# Reading the interface of a minibinder against phosphinothricin N-acetyltransferase

The starting design was an 84-residue helical minibinder set against phosphinothricin N-acetyltransferase from Lactobacillaceae. All structures and binding effects here were predicted from computer models, not measured.

Target sequence: MMINFRQATLADLPTIVAIYNQTIAPHAVTADMEPVTVEQRRGWFNSFSDDHPLWVVEDGGQVIGWVGLEPFYGRAAYRHTAEVAIYFDQAVRHQGLGTKALAFMESQLAACEITAVVAYIFGTNQASQALFKKFGYQKWGAFPGVASFPDKTQDLVFFGKRYDEEKNDE

Starting binder: SNTPAERRNRILIVNYLAKRIHHGGSFPPEAFRYVFESVAENGDYENLRLFLELMQDLAGKLSPEQLEIFLEFRRKYGERVFSQ

This is the structural model for those sequences.
């Protein structure tokens, strides 16, 4: 597997949407109830910039995943904060790619001037919670009942990490 | 209660909800009301102002039930949080 990270372009959006839509039916990782369309996600795609990047993950030139540092809505004061989103095609999951994606994202934070990252994770998604804990993220809070699916209700947990903290020695 | 950590948690909830609504995602009306109640009942008027401002900006994207809840809280708290 030859993994490469590159900046997403608008031409990648149909693939980004297709990968995201694979996650909807299990009701395990996203609160969306129905597949999103490329048109619905154009505004979301345009919210990314050099300050809040969106990357695709390629294997031999084929896009198999994406990593985003999403900006907070409507608040310039949160310029240095991002929500991280990491998604992979179902066929390539369980191969350590989440670890590689999170490590790559961390390597890019200084260039983006991002100093705090938040992951919004369903309470039942133990794999994602374990991944972020391994990278030193801490549980900052929870929001009960964020999504009501026909077969279950999901809580949201927030994992966060600051990258601007330096210890002051005595 | 209204500690700095609790206010941070409420900001994260408000941002999550606003981004979902902005991008056309669904959100249960009961959970929508819960967020408004959480900020108002704990006296977190800074986050209540933030949430009302964001929902005003997104009003055209709210479901009828969400819009009714938003208008209820704007009537109850609008003068308190937007007065100078």
């Amino acid at each position: 597997m030859m993994i490469n990270f590159r900046q997403a372009t608008l031409a990648d959006l149909p693939t980004i949407v297709a990968i995201y839509n694979q996650t909807i039916a299990p009701h395990a990782v996203t609160a969306d109830m129905e597949p999103v369309t490329v048109e619905q996600r154009r505004g979301w795609f345009n919210s990314f910039s050099d300050d809040h990047p969106l990357w695709v993950v390629e294997d031999g030139g084929q896009v198999i995943g994406w990593v985003g540092l999403e900006p907070f809505y409507g608040r310039a004061a949160y310029r240095h904060t991002a929500e991280v989103a990491i998604y992979f095609d179902q066929a390539v999951r369980h191969q350590g790619l989440g670890t590689k994606a999170l490590a790559f994202m961390e390597s890019q934070l200084a260039a983006c001037e991002i100093t705090a990252v938040v992951a919004y994770i369903f309470g039942t998604n133990q794999a994602s919670q374990a991944l972020f804990k391994k990278f030193g993220y801490q549980k900052w809070g929870a929001f009960p009942g964020v999504a009501s699916f026909p077969d279950k209700t999901q809580d949201l947990v927030f994992f966060g990490k600051r990258y601007d903290e330096e210890k002051n020695d005595e | 209660s209204n500690t700095p950590a609790e206010r941070r948690n409420r900001i994260l909830i408000v941002n999550y909800l606003a981004k979902r609504i902005h991008h056309g995602g669904s959100f249960p009306p009961e959970a929508f009301r819960y967020v408004f109640e959480s900020v108002a009942e704990n006296g977190d008027y800074e986050n209540l102002r933030l949430f009302l401002e964001l929902m005003q900006d997104l009003a055209g994207k709210l479901s009828p039930e969400q819009l009714e809840i938003f208008l209820e809280f704007r009537r109850k708290y609008g003068e308190r949080v937007f007065s100078q």

The binder's first helix supplied most of the interface. Its L12 and Y16 lay against a largely aromatic surface, while K19 and R20 paired with acidic target residues. Helix 2 rested near target F143, and helix 3 met target Y73 and R75. Each design below was built on the incumbent, the best design up to that point, and compared with it.

## Design 1: L12F+K19Y

The L12F+K19Y variant showed greatly reduced predicted binding. Binder F12 kept most of leucine's neighbours but lost target F158. Binder Y19 hydrogen-bonded to target W44, giving up lysine's salt bridges to E70 and E83. Either a poorly fitting ring or the lost charge could have been responsible.

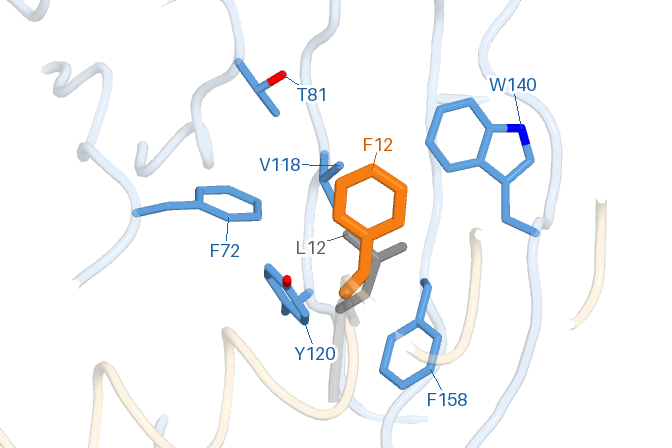
L12F beside target F72, V118, W140 and F158, with the old side chain gray, the new one orange and target residues blue. Each close-up shows one of several predicted models, with close polar atoms joined by dashes; the text counts only contacts that most of the models share.

## Design 2: R20L

With R20L, the binder was predicted to be looser than the incumbent. Arginine had formed a salt bridge with target D32 and a hydrogen bond to the backbone of target A31. Leucine only grazed them, suggesting that a hydrophobic side chain suited this polar loop poorly.

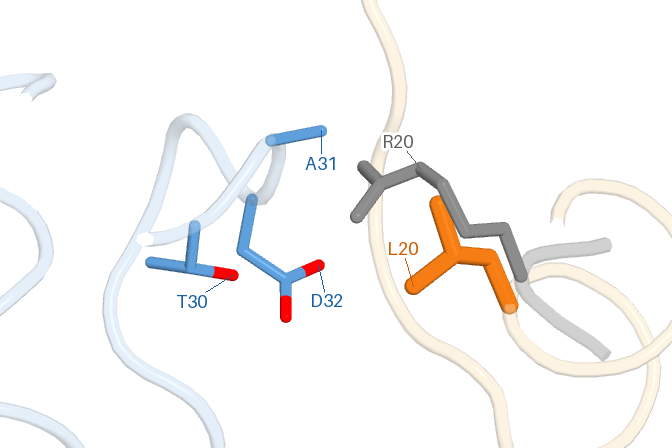
R20L beside target T30, A31 and D32.

## Design 3: H22V+Y34M

With H22V+Y34M, recognition of the target was expected to continue much as before. Binder V22 still touched target Y73, whereas M34 largely gave up tyrosine's contact with target F143 and P144. That contact appeared dispensable in this combination, but the incumbent stayed.

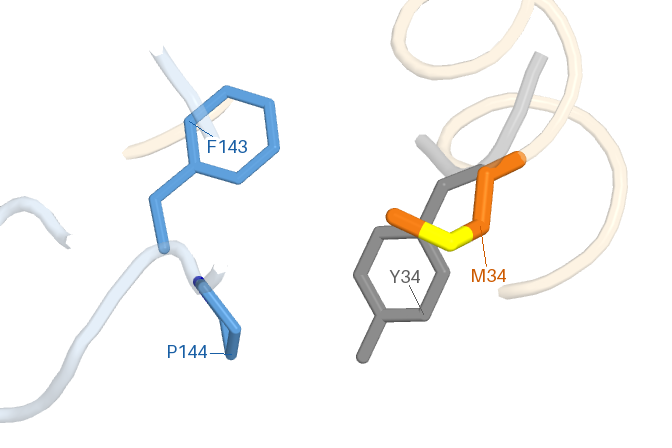
Y34M near target F143 and P144.

## Design 4: I11F+N15R

Computationally, the binder carrying I11F+N15R bound comparably to the incumbent and did not replace it. Binder F11 reached target F72 as well as Y78. Binder R15 kept the hydrogen bond to the backbone of target Y73 but lost the one to Y120. A gain and a loss may have cancelled.

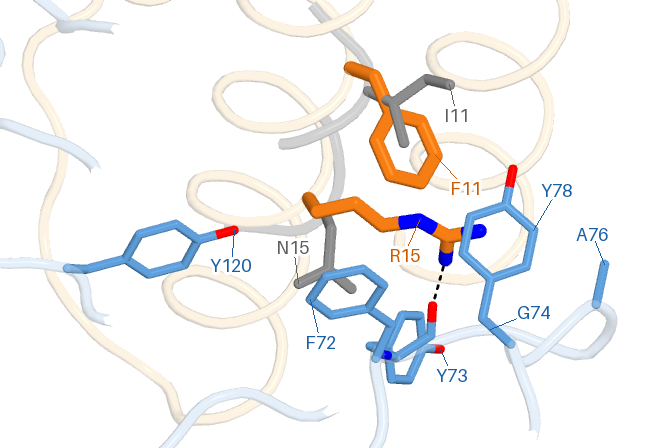
I11F and N15R among target F72, Y73, Y78 and Y120.

## Design 5: R8K+F27L

R8K+F27L left predicted binding about as it was, and neither change was kept. Binder K8 lay against target W140, as arginine had. In the binder's loop, L27 drew away from target F143 and V146, hinting that the original ring contributed little.

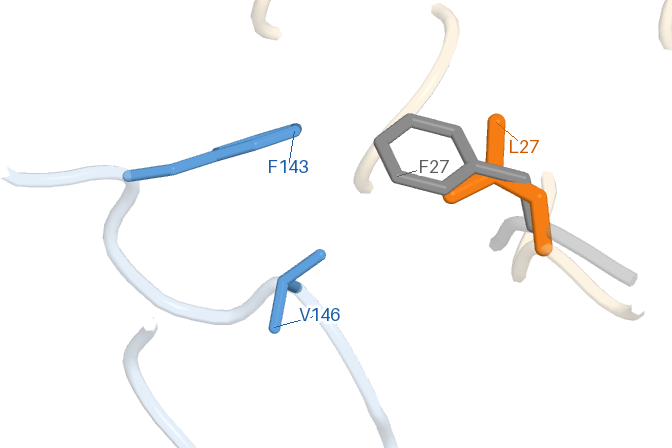
F27L near target F143 and V146.

## Design 6: N9L+K19R

N9L+K19R was modelled as probably looser than the incumbent. Binder L9 stayed against target F158, and binder R19 kept the salt bridges to E70 and E83 while hydrogen-bonding to the P71 backbone. These contacts did not explain the decline, although others lapsed, including binder H22 with target Y73.

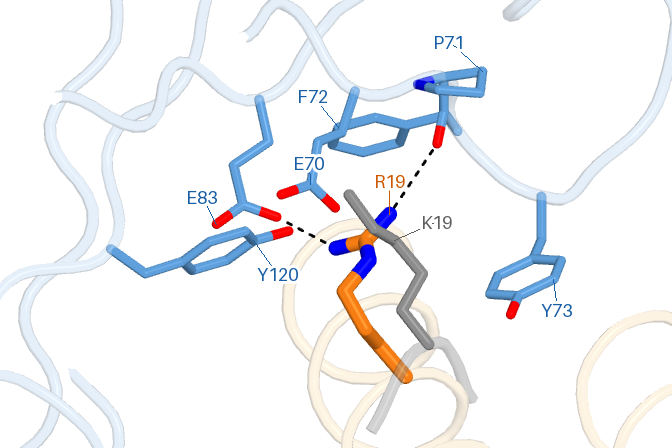
K19R among target E70, P71 and E83.

## Design 7: I11F+F27I

The I11F+F27I variant showed improved predicted binding and became the incumbent. Binder F11 again bridged target F72 and Y78, while I27 lost phenylalanine's contacts with target F143 and V146. Extra aromatic packing was a plausible benefit, but neither change was tested alone, and I11F had brought no net gain alongside N15R.

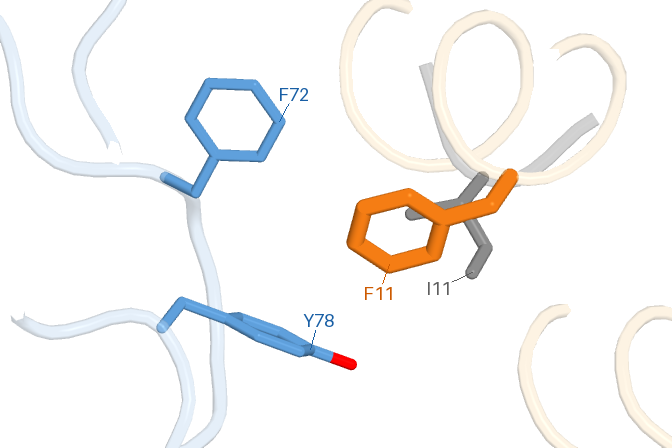
I11F beside target F72 and Y78.

## Design 8: N15V+K19R

The N15V+K19R binder was predicted to hold less tightly than the incumbent. Binder V15 still touched target F72, but its nonpolar side chain could not replace asparagine's hydrogen bond to the Y73 backbone. Binder R19 preserved the salt bridges, yet it had also been present in design 6 and may have shared the blame.

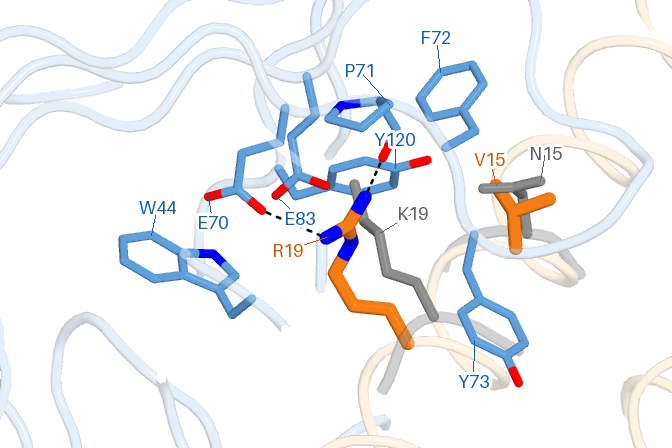
N15V and K19R among target E70, F72, Y73 and E83.

## Design 9: N9I+L12V

With N9I+L12V, recognition was expected to deteriorate sharply. Binder I9 touched target G141, as the incumbent's asparagine did. The shorter V12 picked up contact with target Y120 but no longer reached V118. It may have underfilled that hydrophobic patch, and both new residues were beta-branched, a shape that tends to destabilize helices.

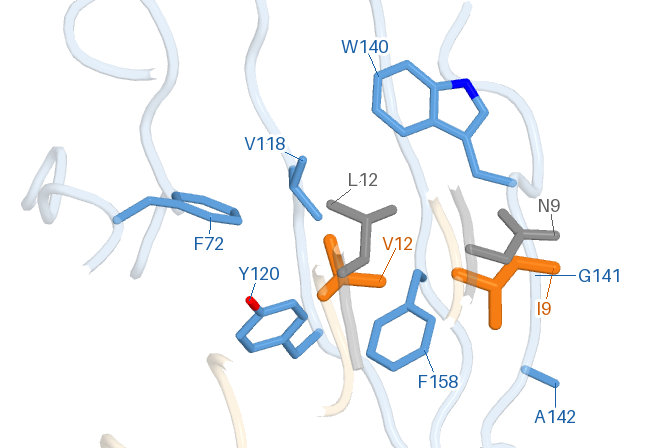
N9I and L12V among target V118, Y120, G141 and F158.

## Design 10: N15W+Y16I

Computationally, N15W+Y16I bound far less favorably than the incumbent. The bulky binder W15 spread onto target E83 and Y120 but lost the hydrogen bond to the Y73 backbone. Binder I16 kept target Y120 and let go of V146 and L156. Crowding at one position and a gap at the next could both have mattered.

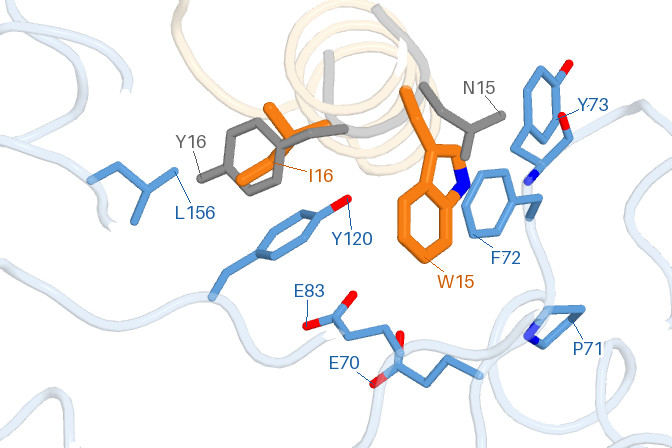
N15W and Y16I among target Y73, E83, Y120 and L156.

## Design 11: R20F

R20F weakened predicted binding. Phenylalanine exchanged the salt bridge to target D32 for contact with target A31 and A147. The binder also shifted, and its N15 and A18 no longer rested against target Y73. As with leucine, a hydrophobic replacement seemed ill-suited here.

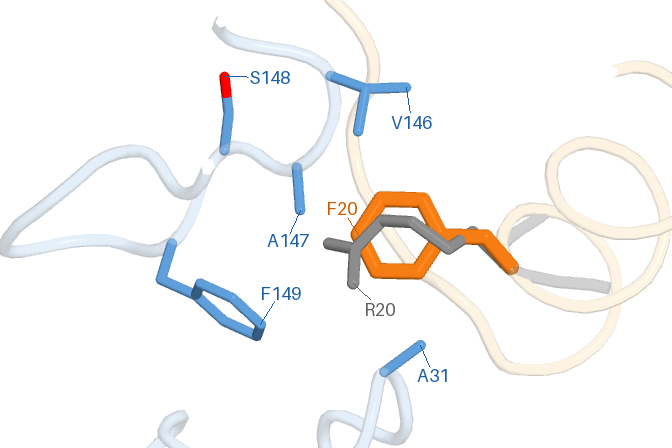
R20F near target A31 and A147, with the old binder laid onto the new pose.

## Design 12: L54F

L54F was modelled as probably tighter than the incumbent and was carried forward. This helix 3 position touched target Y73 both before and after, so no new partner explained the gain. An aromatic ring may simply have covered the tyrosine better than leucine did.

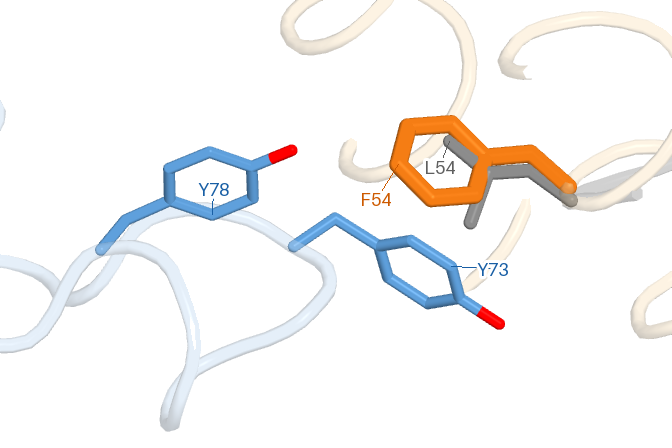
L54F beside target Y73 and Y78.

## Design 13: H23D+V39L

The H23D+V39L variant showed reduced predicted binding. Binder D23 lost histidine's contact with target W44, and nearby binder K19 lost its salt bridge to target E83. A negative charge may have been unwelcome near this acidic patch. Binder position 39 had no lasting target contact either way, though an effect on the fold remained possible.

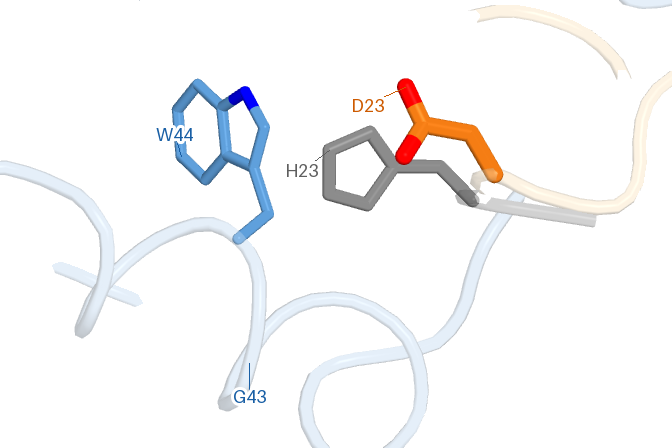
H23D near target G43 and W44.

## Design 14: I13M+D57E

With I13M+D57E, the binder was predicted to be tighter, and it became the incumbent. Binder M13 kept isoleucine's partners, target F143 and F158. Binder E57 retained the hydrogen bond to target Y73 and added a salt bridge to R75, while binder F54 gained contact with target G74 and R75. Glutamate's longer reach was the most visible explanation, but methionine could also have helped.

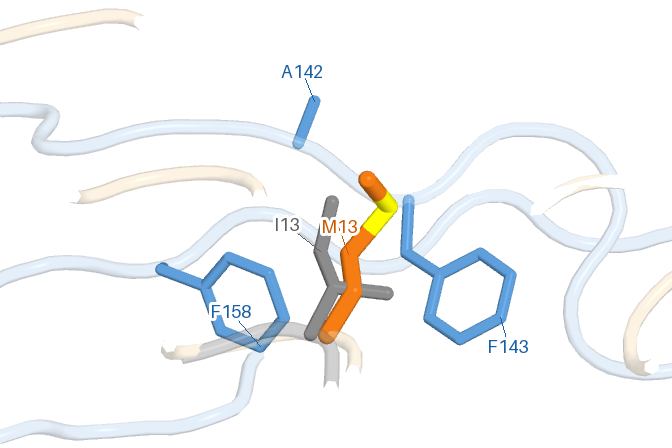
I13M beside target A142, F143 and F158.

## Design 15: N15G+R20F

With N15G+R20F, recognition was expected to deteriorate severely. Binder G15 made a backbone hydrogen bond to target Y78 but abandoned F72 and Y73, and binder F20 again lost the salt bridge to target D32. R20F alone had cost less on an earlier incumbent, so glycine, a poor helix former, probably added to the damage.

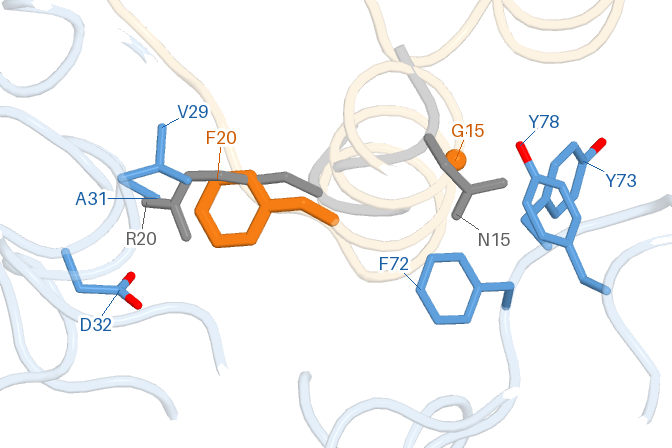
N15G and R20F among target A31, D32, F72, Y73 and Y78.

## Design 16: E53D

Computationally, the E53D binder performed on a par with the incumbent, which stayed in place. Both glutamate and the shorter aspartate formed a salt bridge with target R75, so side-chain length appeared to matter little here.

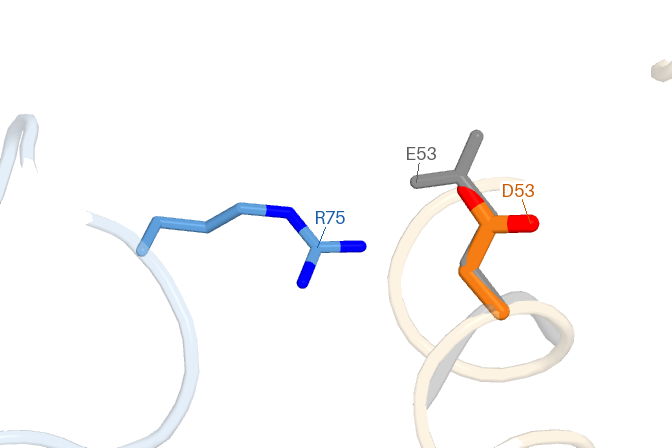
E53D beside target R75.

## Design 17: R20Q

R20Q left predicted binding essentially unchanged and was not kept. Glutamine held neither of arginine's contacts, with target A31 or D32, so the salt bridge was apparently dispensable in this incumbent. The earlier setbacks with leucine and phenylalanine may therefore have reflected their hydrophobicity more than the missing charge.

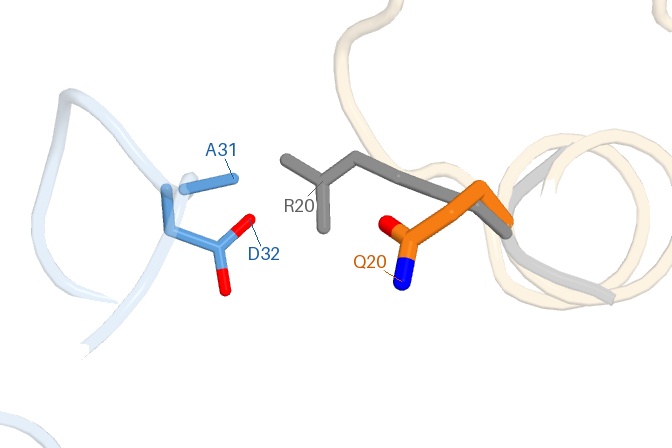
R20Q near target A31 and D32.

## Design 18: A31M+E57W

A31M+E57W was modelled as probably looser than the incumbent. Binder M31 extended beyond target F143 to G145 and V146. Binder W57 leaned on target Y73 but lost the hydrogen bond to it and the salt bridge to R75, and binder E53 and F54 also parted from that arginine. The added nonpolar contact seemingly could not make up for this disrupted network.

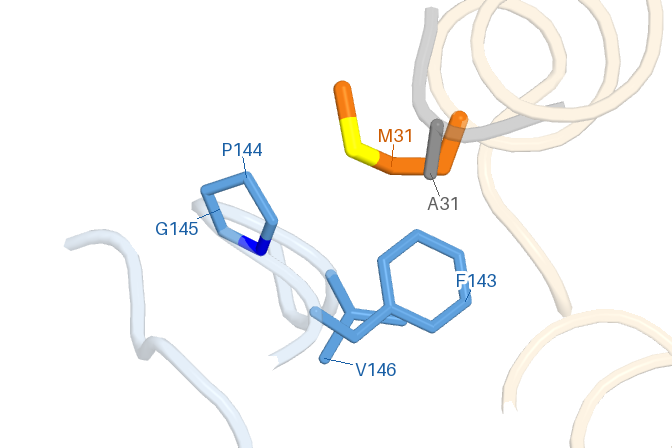
Binder A31M beside target F143, P144, G145 and V146.

## The best design and what the target wants

Design 14 was the best overall. It carried I11F+I13M+F27I+L54F+D57E, was predicted to bind far better than the start, and had a confidently modelled interface.

Final binder: SNTPAERRNRFLMVNYLAKRIHHGGSIPPEAFRYVFESVAENGDYENLRLFLEFMQELAGKLSPEQLEIFLEFRRKYGERVFSQ

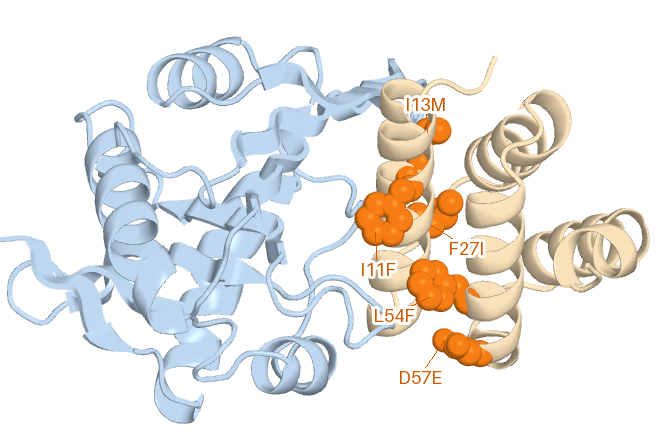
The whole final complex, with the target pale blue, the binder pale orange and side chains that differ from the start as orange spheres.

The predictions favored a first helix with a closely fitted hydrophobic face. Binder F11 met target F72 and Y78, binder L12 reached V118 and W140, binder M13 covered F143 and F158, and binder Y16 spanned Y120, V146 and L156. Polar residues completed that face: binder N15 hydrogen-bonded to the backbone of target Y73, and binder K19 paired with target E70 and E83. Binder position 20 did best with a polar side chain, either arginine or glutamine.

On helix 3, the predictions favored an aromatic residue at 54 against target Y73, with acids at 53 and 57 facing target R75. Either acid served at 53, while the best design had glutamate at 57. Binder positions 8, 22, 27 and 34 tolerated the replacements tried.

The clearest thing to avoid was a hydrophobic residue at binder position 20. Paired changes, whose individual effects were less certain, also argued against resizing binder L12, shrinking Y16, replacing K19, or placing valine, tryptophan or glycine at 15, aspartate at 23 or tryptophan at 57.